# A helical minibinder against a B30.2/SPRY domain

The target is a B30.2/SPRY domain-containing protein from Characiphysae, and the sequence used may be just one domain of it. Its binding site spans strands, loops and short helical stretches, mixing aromatic and aliphatic side chains with positively charged ones.

Target sequence: MSRLWTVGRNWTPVTLDPNTAHPKLHLSDDLTAVEKRDQISSVPDNPERFDKSWCVLGSEGFNSGTHCWDVQVGDSDYWILGLIPESVTRKGYSFWNLVWSLGYSKSRDKYWIRCPGQSVLFLTPKEKLQRVRVQLDWDRGKLTFTDLLTNTHLHTITHTFTERLLPLFWIKSDYPLRILPC

Starting design, a 64-residue minibinder: MKNKLTKEEKKKILKEFAKEFAKRVYKKYRKEYIKNGGKITKKELENILEEVYIEVTQEKPDLF

Computed backbone of the complex, before any changes:
Amino acid sequence: MSRLWTVGRNWTPVTLDPNTAHPKLHLSDDLTAVEKRDQISSVPDNPERFDKSWCVLGSEGFNSGTHCWDVQVGDSDYWILGLIPESVTRKGYSFWNLVWSLGYSKSRDKYWIRCPGQSVLFLTPKEKLQRVRVQLDWDRGKLTFTDLLTNTHLHTITHTFTERLLPLFWIKSDYPLRILPC
Amino acid sequence: MKNKLTKEEKKKILKEFAKEFAKRVYKKYRKEYIKNGGKITKKELENILEEVYIEVTQEKPDLF
């Protein structure tokens, strides 16, 4: 495993936690890519697993410092990248009210930011997103999304975080989301 | 192991979606209408509709 160094930041290699993945999600062997398939995996309904939403979480949560992961969203038609508090139930759909996220739908041709307790904010990137950088500064309460292809700022969410946060990935299509090596 | 929906199951799901969608639209519309002193612009209504669509598709993904 290669170590990543970035001046002034903690690079955390993010991998996916298969114990959290909805049964329709299929992960790559190296736990860096996820896609949705019609066929349901034979997995238990353990407490940490999403049972309704097509979500999977990163394997490590954060409660301090700065962290960054880059995601290739490519031609995926429907995806959401975000953060969820570790304590929030993963059963049903009510947890969506407690997630900070960037989403995309091809059928609606919309990008959006969703934050707890706030109205949805629609974004209009100049070009279709291919690679997204998600940066969390837990201590300063900043969650930043950047378009890596054009190196342009998309949006920064400001919030005073009080809980450990886990990376969240939601995907509807069989075109995978992939966490890029740094 | 029944992943495929019957015609009756699809009809029931669409009915539940329509009810949930309408309820959320009305709640947001009413809030904006009161806030704005008794009016809503076309753009504001369009934003409400799209916002509710996003919320429901996240919470009822099997309909999409």

The binder meets the site mainly through its second helix. Its Glu50 and Glu59 form salt bridges with target Arg108 and Arg114, respectively. Between them, binder Ile54 rests against target Trp112 and Phe122, and binder Glu51, Tyr53 and Gln58 also reach the surface. In the loop after the helix, binder Pro61 touches target Tyr93.

Every structure and change in binding here is computed, not measured. Each step edits the running best, which is initially the starting design.

## Step 1: K60Y and D62S

With K60Y and D62S, predicted binding is weakened relative to the running best. Neither Lys60 nor Asp62, in the binder's terminal loop, has a steady target contact to lose, and the variant cannot be placed reliably. The contacts do not explain the loss, which cannot be assigned to either edit. The starting design stays.

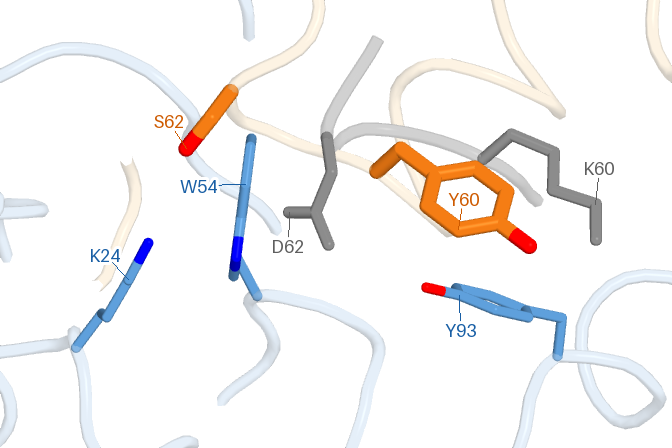
K60Y and D62S overlaid on the earlier pose near target Lys24, Trp54 and Tyr93, with old side chains gray, new ones orange and target residues blue. Throughout, dashed lines are the polar contacts of just the one model drawn; the description keeps to bonds found in a majority of the models.

## Step 2: Y53Q

The predicted consequence of Y53Q is greatly weakened binding. Tyr53, on the binder's second helix, lies against target Arg108, whereas the glutamine variant has no dependable placement. An aromatic ring offers arginine a broad, electron-rich face that a small amide probably cannot replace. Tyr53 is retained.

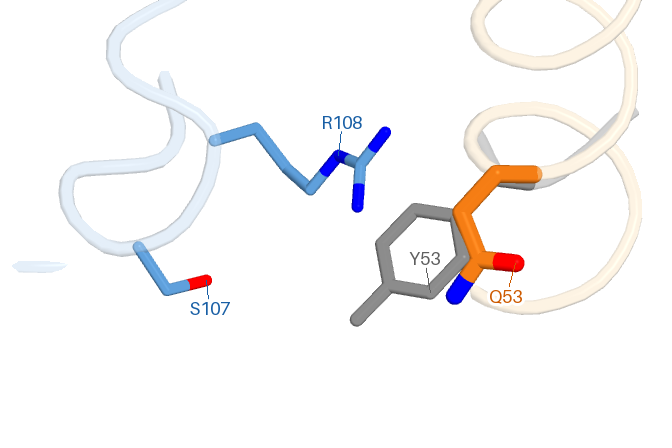
Y53Q beside target Ser107 and Arg108.

## Step 3: L63F

As far as binding the target goes, L63F is predicted to be detrimental. Leu63, in the binder's terminal loop, makes no lasting contact, and the phenylalanine variant's position is uncertain. No structural cause is evident, and the edit is dropped.

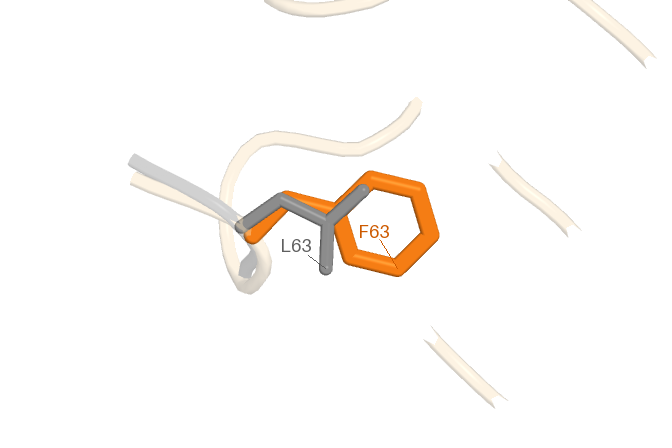
L63F, with no target residue near enough to draw.

## Step 4: E59D

With E59D, the binder is expected to bind the target more avidly. At the end of the second helix, aspartate keeps glutamate's salt bridge to target Arg114 with a side chain one methylene shorter.

Other contacts rearrange. Lys28, on the binder's first helix, gains a hydrogen bond to target Ser119, and binder Ile54 now reaches target Arg108 and Val120. Binder Glu51 loses its contact with target Ser119 and its hydrogen bond to the Val120 backbone, while binder Gln58 leaves target Trp96. The shorter acid may seat the helix more favorably overall. E59D enters the running best.

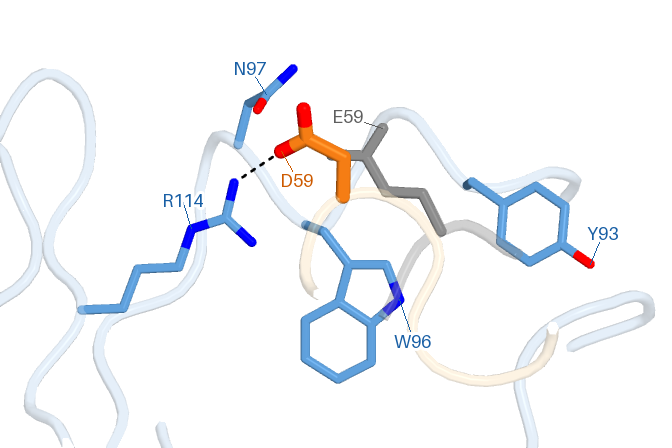
E59D among target Tyr93, Trp96, Asn97 and Arg114.

## Step 5: E51Q and D62S

The variant with E51Q and D62S, modelled in complex with the target, is a stronger binder. Like the glutamate before it, binder Gln51 lies against target Val120 and Phe122, but it also hydrogen-bonds to the Val120 backbone. A neutral amide can donate as well as accept hydrogen bonds, and plausibly suits this nonpolar patch better than a charge.

In the E59D design, binder Asp62 has come to touch target Ser53, Trp54, Tyr93 and Trp170, with hydrogen bonds to Ser53, Trp170 and the Trp54 backbone. Ser62 gives all this up. Elsewhere, binder Glu55 gains contact with target Arg114, binder Gln58 trades target Tyr78 and Trp112 for Ile80 and Trp96, and binder Ile54 leaves target Val120. Neither edit can be credited alone, and both are carried forward.

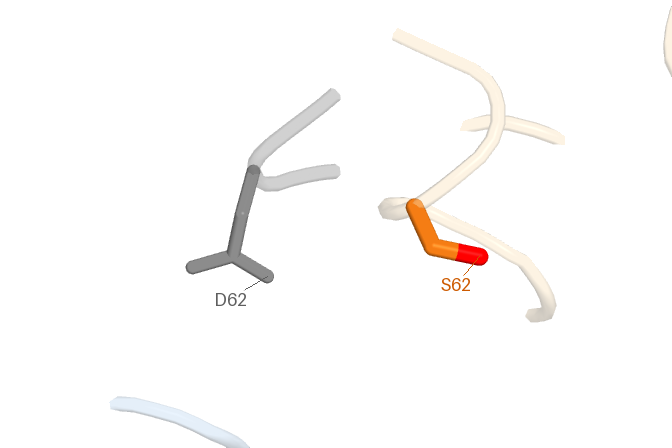
D62S, with the old binder overlaid on the new pose and no target residue near enough to draw.

## Step 6: D59N and P61G

With D59N and P61G, computed binding is sharply weakened relative to the running best. The edits remove the charge that pairs with target Arg114 and the ring that meets target Tyr93, and no trustworthy complex emerges. Either loss could matter, and this step cannot separate them. Neither edit is kept.

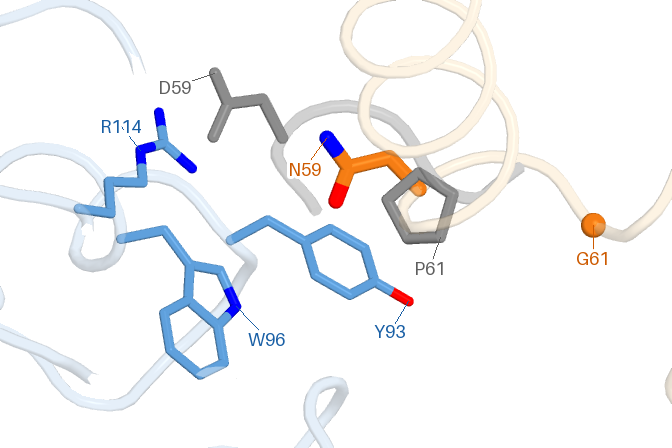
D59N and P61G overlaid on the earlier pose, with target Tyr93, Trp96 and Arg114.

## Step 7: Q51F

The computed consequence of Q51F is much weaker binding. Target Val120 and Phe122 might seem good neighbors for phenylalanine, but the variant finds no convincing fit. The ring cannot reproduce glutamine's hydrogen bond to the target backbone and may also be too bulky. Binder Gln51 stays.

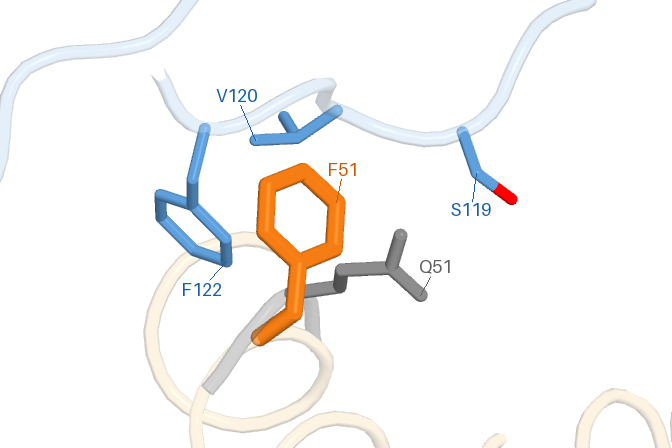
Q51F overlaid on the earlier pose, with target Ser119, Val120 and Phe122.

## Step 8: K60Y

For binding the target, K60Y is predicted to be highly detrimental. Binder Lys60 has no regular partner on the target, yet replacing it alone leaves the complex poorly defined. The contacts offer no reason, and lysine remains.

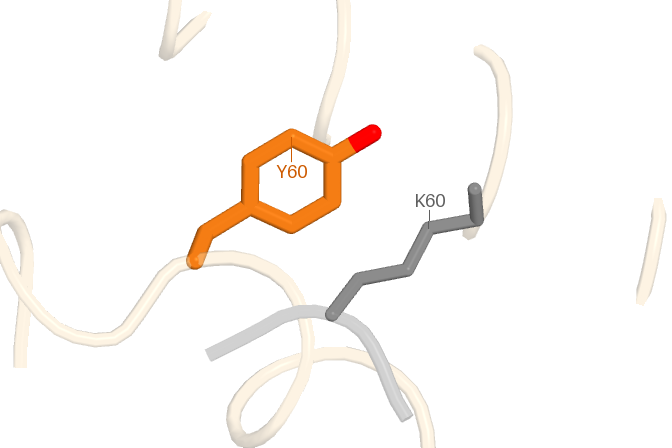
K60Y overlaid on the earlier pose, with no target residue near enough to draw.

## Step 9: P61G

With P61G, the binder is expected to bind far less avidly. Binder Pro61 leans on target Tyr93, while the glycine variant has no reliable placement. Glycine removes the ring and frees the backbone, so it probably costs both packing and loop rigidity. Proline is kept.

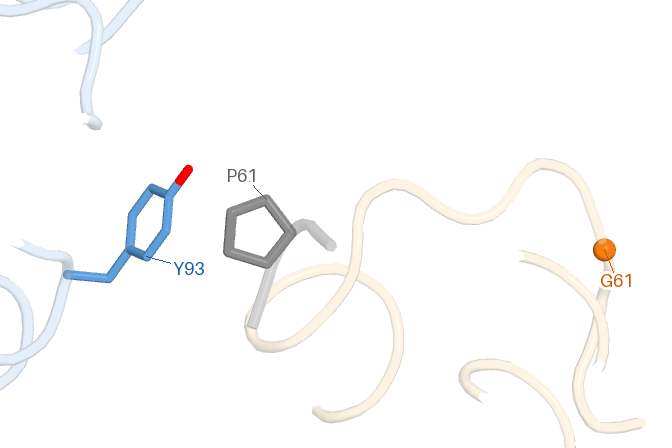
P61G overlaid on the earlier pose, beside target Tyr93.

## Step 10: V56L

Modelled with the target, the V56L variant is a stronger binder. Neither valine nor leucine at this second-helix position holds a target contact, so the gain has no direct explanation at the interface. Leucine favors helices more than β-branched valine does and might steady the binder's fold. V56L joins the running best.

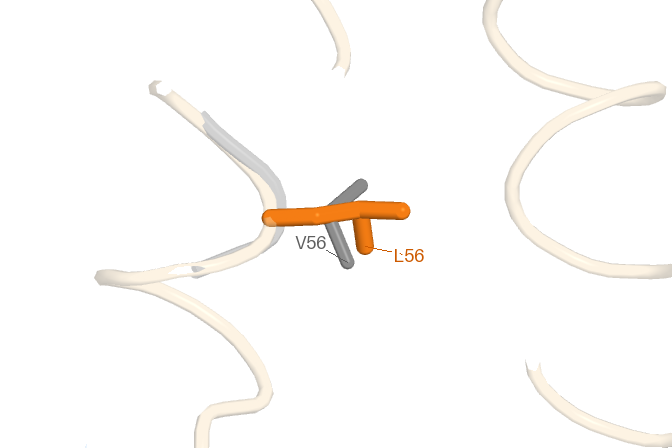
V56L, with no target residue near enough to draw.

## Step 11: D59W

With D59W, predicted binding falls far below that of the running best. Binder Asp59 pairs with target Arg114, and the tryptophan variant cannot be positioned with confidence. Despite the aromatic residues nearby, a large neutral ring appears to be a poor substitute for that salt bridge. Asp59 stays.

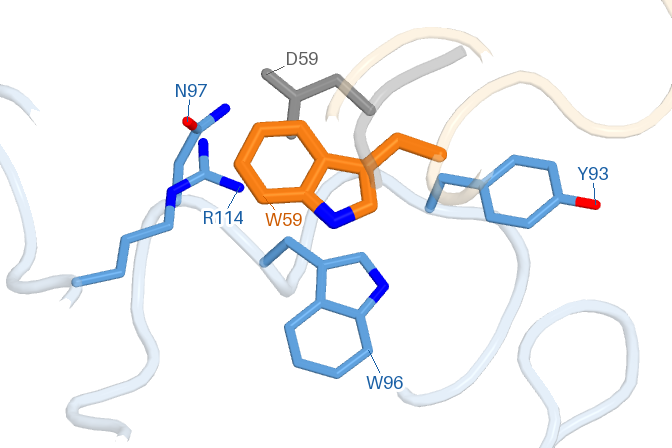
D59W overlaid on the earlier pose, with target Tyr93, Trp96, Asn97 and Arg114.

## Step 12: E55Q

The predicted consequence of E55Q is severely weakened binding. Glu55, on the binder's second helix, lies against target Arg114 and Val120 and hydrogen-bonds to the Val120 backbone. Glutamine is nearly the same size but yields no dependable complex. This suggests that negative charge near the arginine matters even without a salt bridge. The edit is discarded.

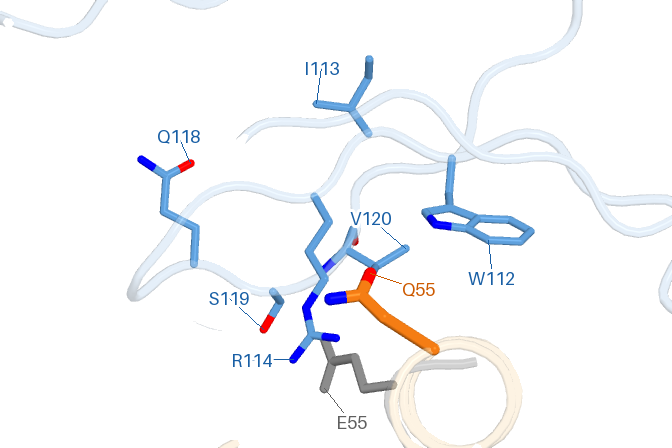
E55Q overlaid on the earlier pose, with target residues including Trp112, Arg114, Gln118 and Val120.

## Step 13: Q58N

As far as modelled binding goes, Q58N is strongly detrimental. Binder Gln58 touches target Ile80 and Trp96 and hydrogen-bonds to target Arg114. The shorter Asn58 instead meets target Trp112, hydrogen-bonds to target Tyr78, and bonds to the arginine through its own backbone. These contacts apparently do not make up for glutamine's reach, and Gln58 is retained.

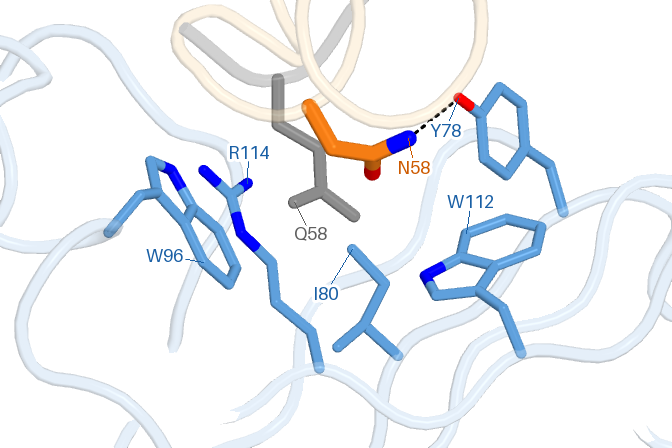
Q58N among target Tyr78, Ile80, Trp96, Trp112 and Arg114.

## Step 14: E50K

With E50K, the binder is predicted to bind much less avidly. Binder Glu50 forms a salt bridge with target Arg108 and rests against target Lys110 and Phe122. Lysine keeps the Phe122 contact but loses the bridge and brings a positive charge close to Lys110. The binder shifts, its Gln51 leaving target Phe122 and its Ile54 leaving target Arg108. Repulsion in place of attraction is the likely cause, and Glu50 stays.

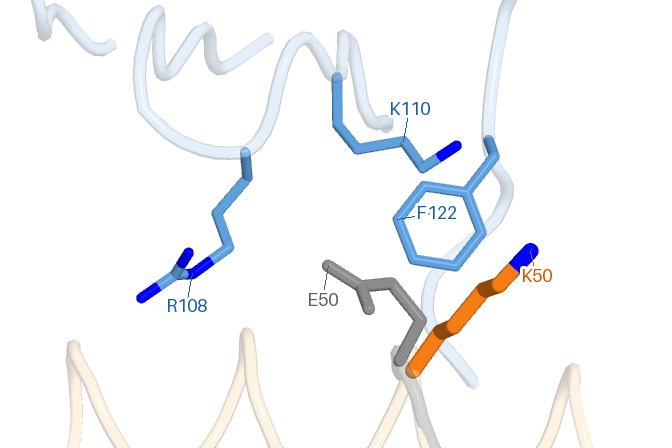
E50K beside target Arg108, Lys110 and Phe122.

## Step 15: E55M

The E55M variant is modelled as a far weaker binder. Methionine could in principle lie along target Arg114 and Val120 as glutamate does, but no reliable arrangement is found. Like glutamine, it is uncharged, which again points to a need for the carboxylate. Binder Glu55 remains.

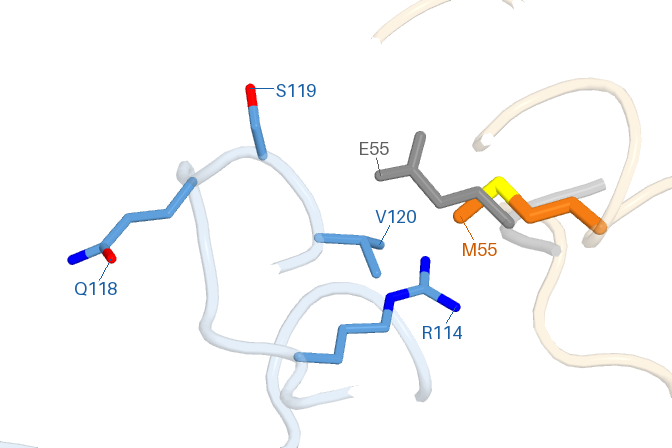
E55M near target Arg114, Gln118, Ser119 and Val120.

## Step 16: E50D

With E50D, predicted binding is about unchanged relative to the running best. Binder Asp50 keeps the salt bridge to target Arg108 and the packing against target Lys110 and Phe122, and adds a bridge to Lys110. The extra pairing brings no clear benefit, suggesting that charge matters more than length here. The running best keeps Glu50.

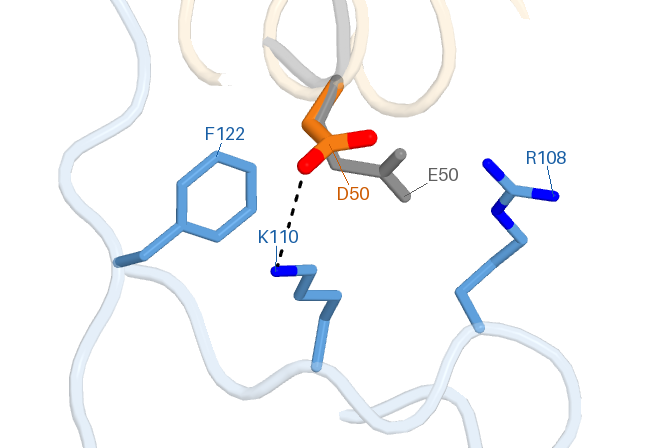
E50D beside target Arg108, Lys110 and Phe122.

## Step 17: Q51N and D59E

The computed consequence of Q51N with D59E is greatly weakened binding. Binder Asn51 still touches target Val120 and bonds to its backbone, but exchanges target Phe122 for Ser119. Binder Glu59 keeps the bridge to target Arg114.

Elsewhere, binder Lys28 loses its hydrogen bond to target Ser119, binder Ile54 leaves target Arg108, and binder Glu55 loses its bond to the target Val120 backbone. The Lys28 and Ile54 contacts arrived with E59D, so reversing that edit may contribute, but the two edits are not separated here. Neither is kept.

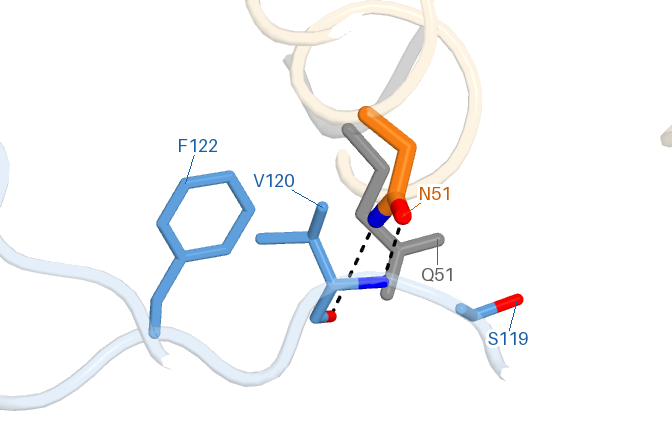
Q51N beside target Ser119, Val120 and Phe122.

## Step 18: D59Q

For binding the target, D59Q is predicted to be very detrimental. Binder Gln59 touches target Tyr93 instead of pairing with target Arg114. Binder Gln58 gains contact with that arginine and bonds through its own backbone to target Trp96. However, binder Ile54 leaves target Arg108, and binder Glu55 loses its packing and hydrogen bond at target Val120. The short salt bridge probably helps position the whole helix, and Asp59 stays.

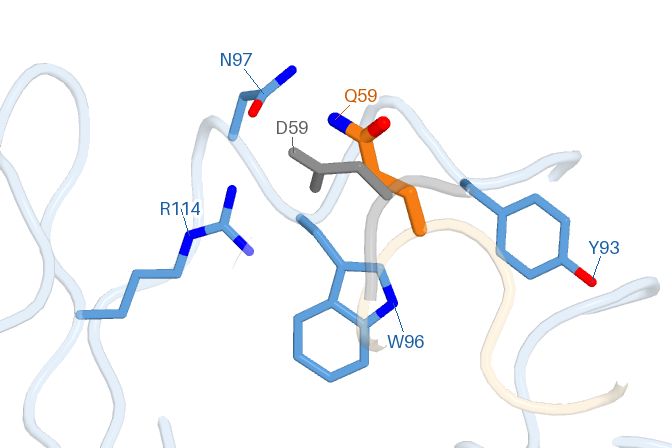
D59Q among target Tyr93, Trp96, Asn97 and Arg114.

## The final design

The best design overall carries E51Q, V56L, E59D and D62S, and is predicted to bind far better than the starting design, with a confidently modelled interface.

Final sequence: MKNKLTKEEKKKILKEFAKEFAKRVYKKYRKEYIKNGGKITKKELENILEQVYIELTQDKPSLF

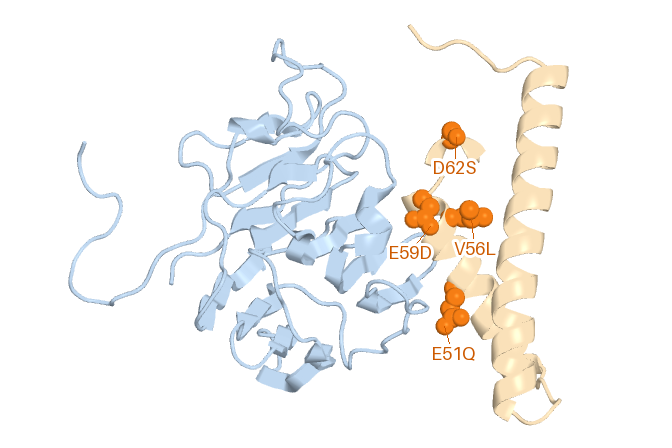
The final complex, with the target pale blue, the binder pale orange and side chains that differ from the start as orange spheres.

## What this target wants from a binder

The predictions favor a helix that presents acids to the target's basic residues. Binder position 50 accepts glutamate or aspartate opposite target Arg108 and Lys110. Near target Arg114, the binder does best with Glu55 and the short Asp59.

Among these acids, the models favor glutamine at binder position 51, for packing and a backbone hydrogen bond at target Val120, and at position 58, for reaching target Ile80 and Trp96. Binder Tyr53 supplies an aromatic face for target Arg108, and binder Pro61 a rigid ring for target Tyr93. Binder Ile54 provides nonpolar packing and Lys28 a hydrogen bond, though neither was varied. Leucine is preferred to valine at binder position 56, despite having no steady target contact.

In the binder, the predictions argue against positive charge at 50, neutral replacements at 55 or 59, phenylalanine at 51, a shorter amide at 58, and removal of the rings at 53 or 61. They also disfavor the aromatic replacements tried at 60 and 63, so a position without a target contact is not necessarily free to change.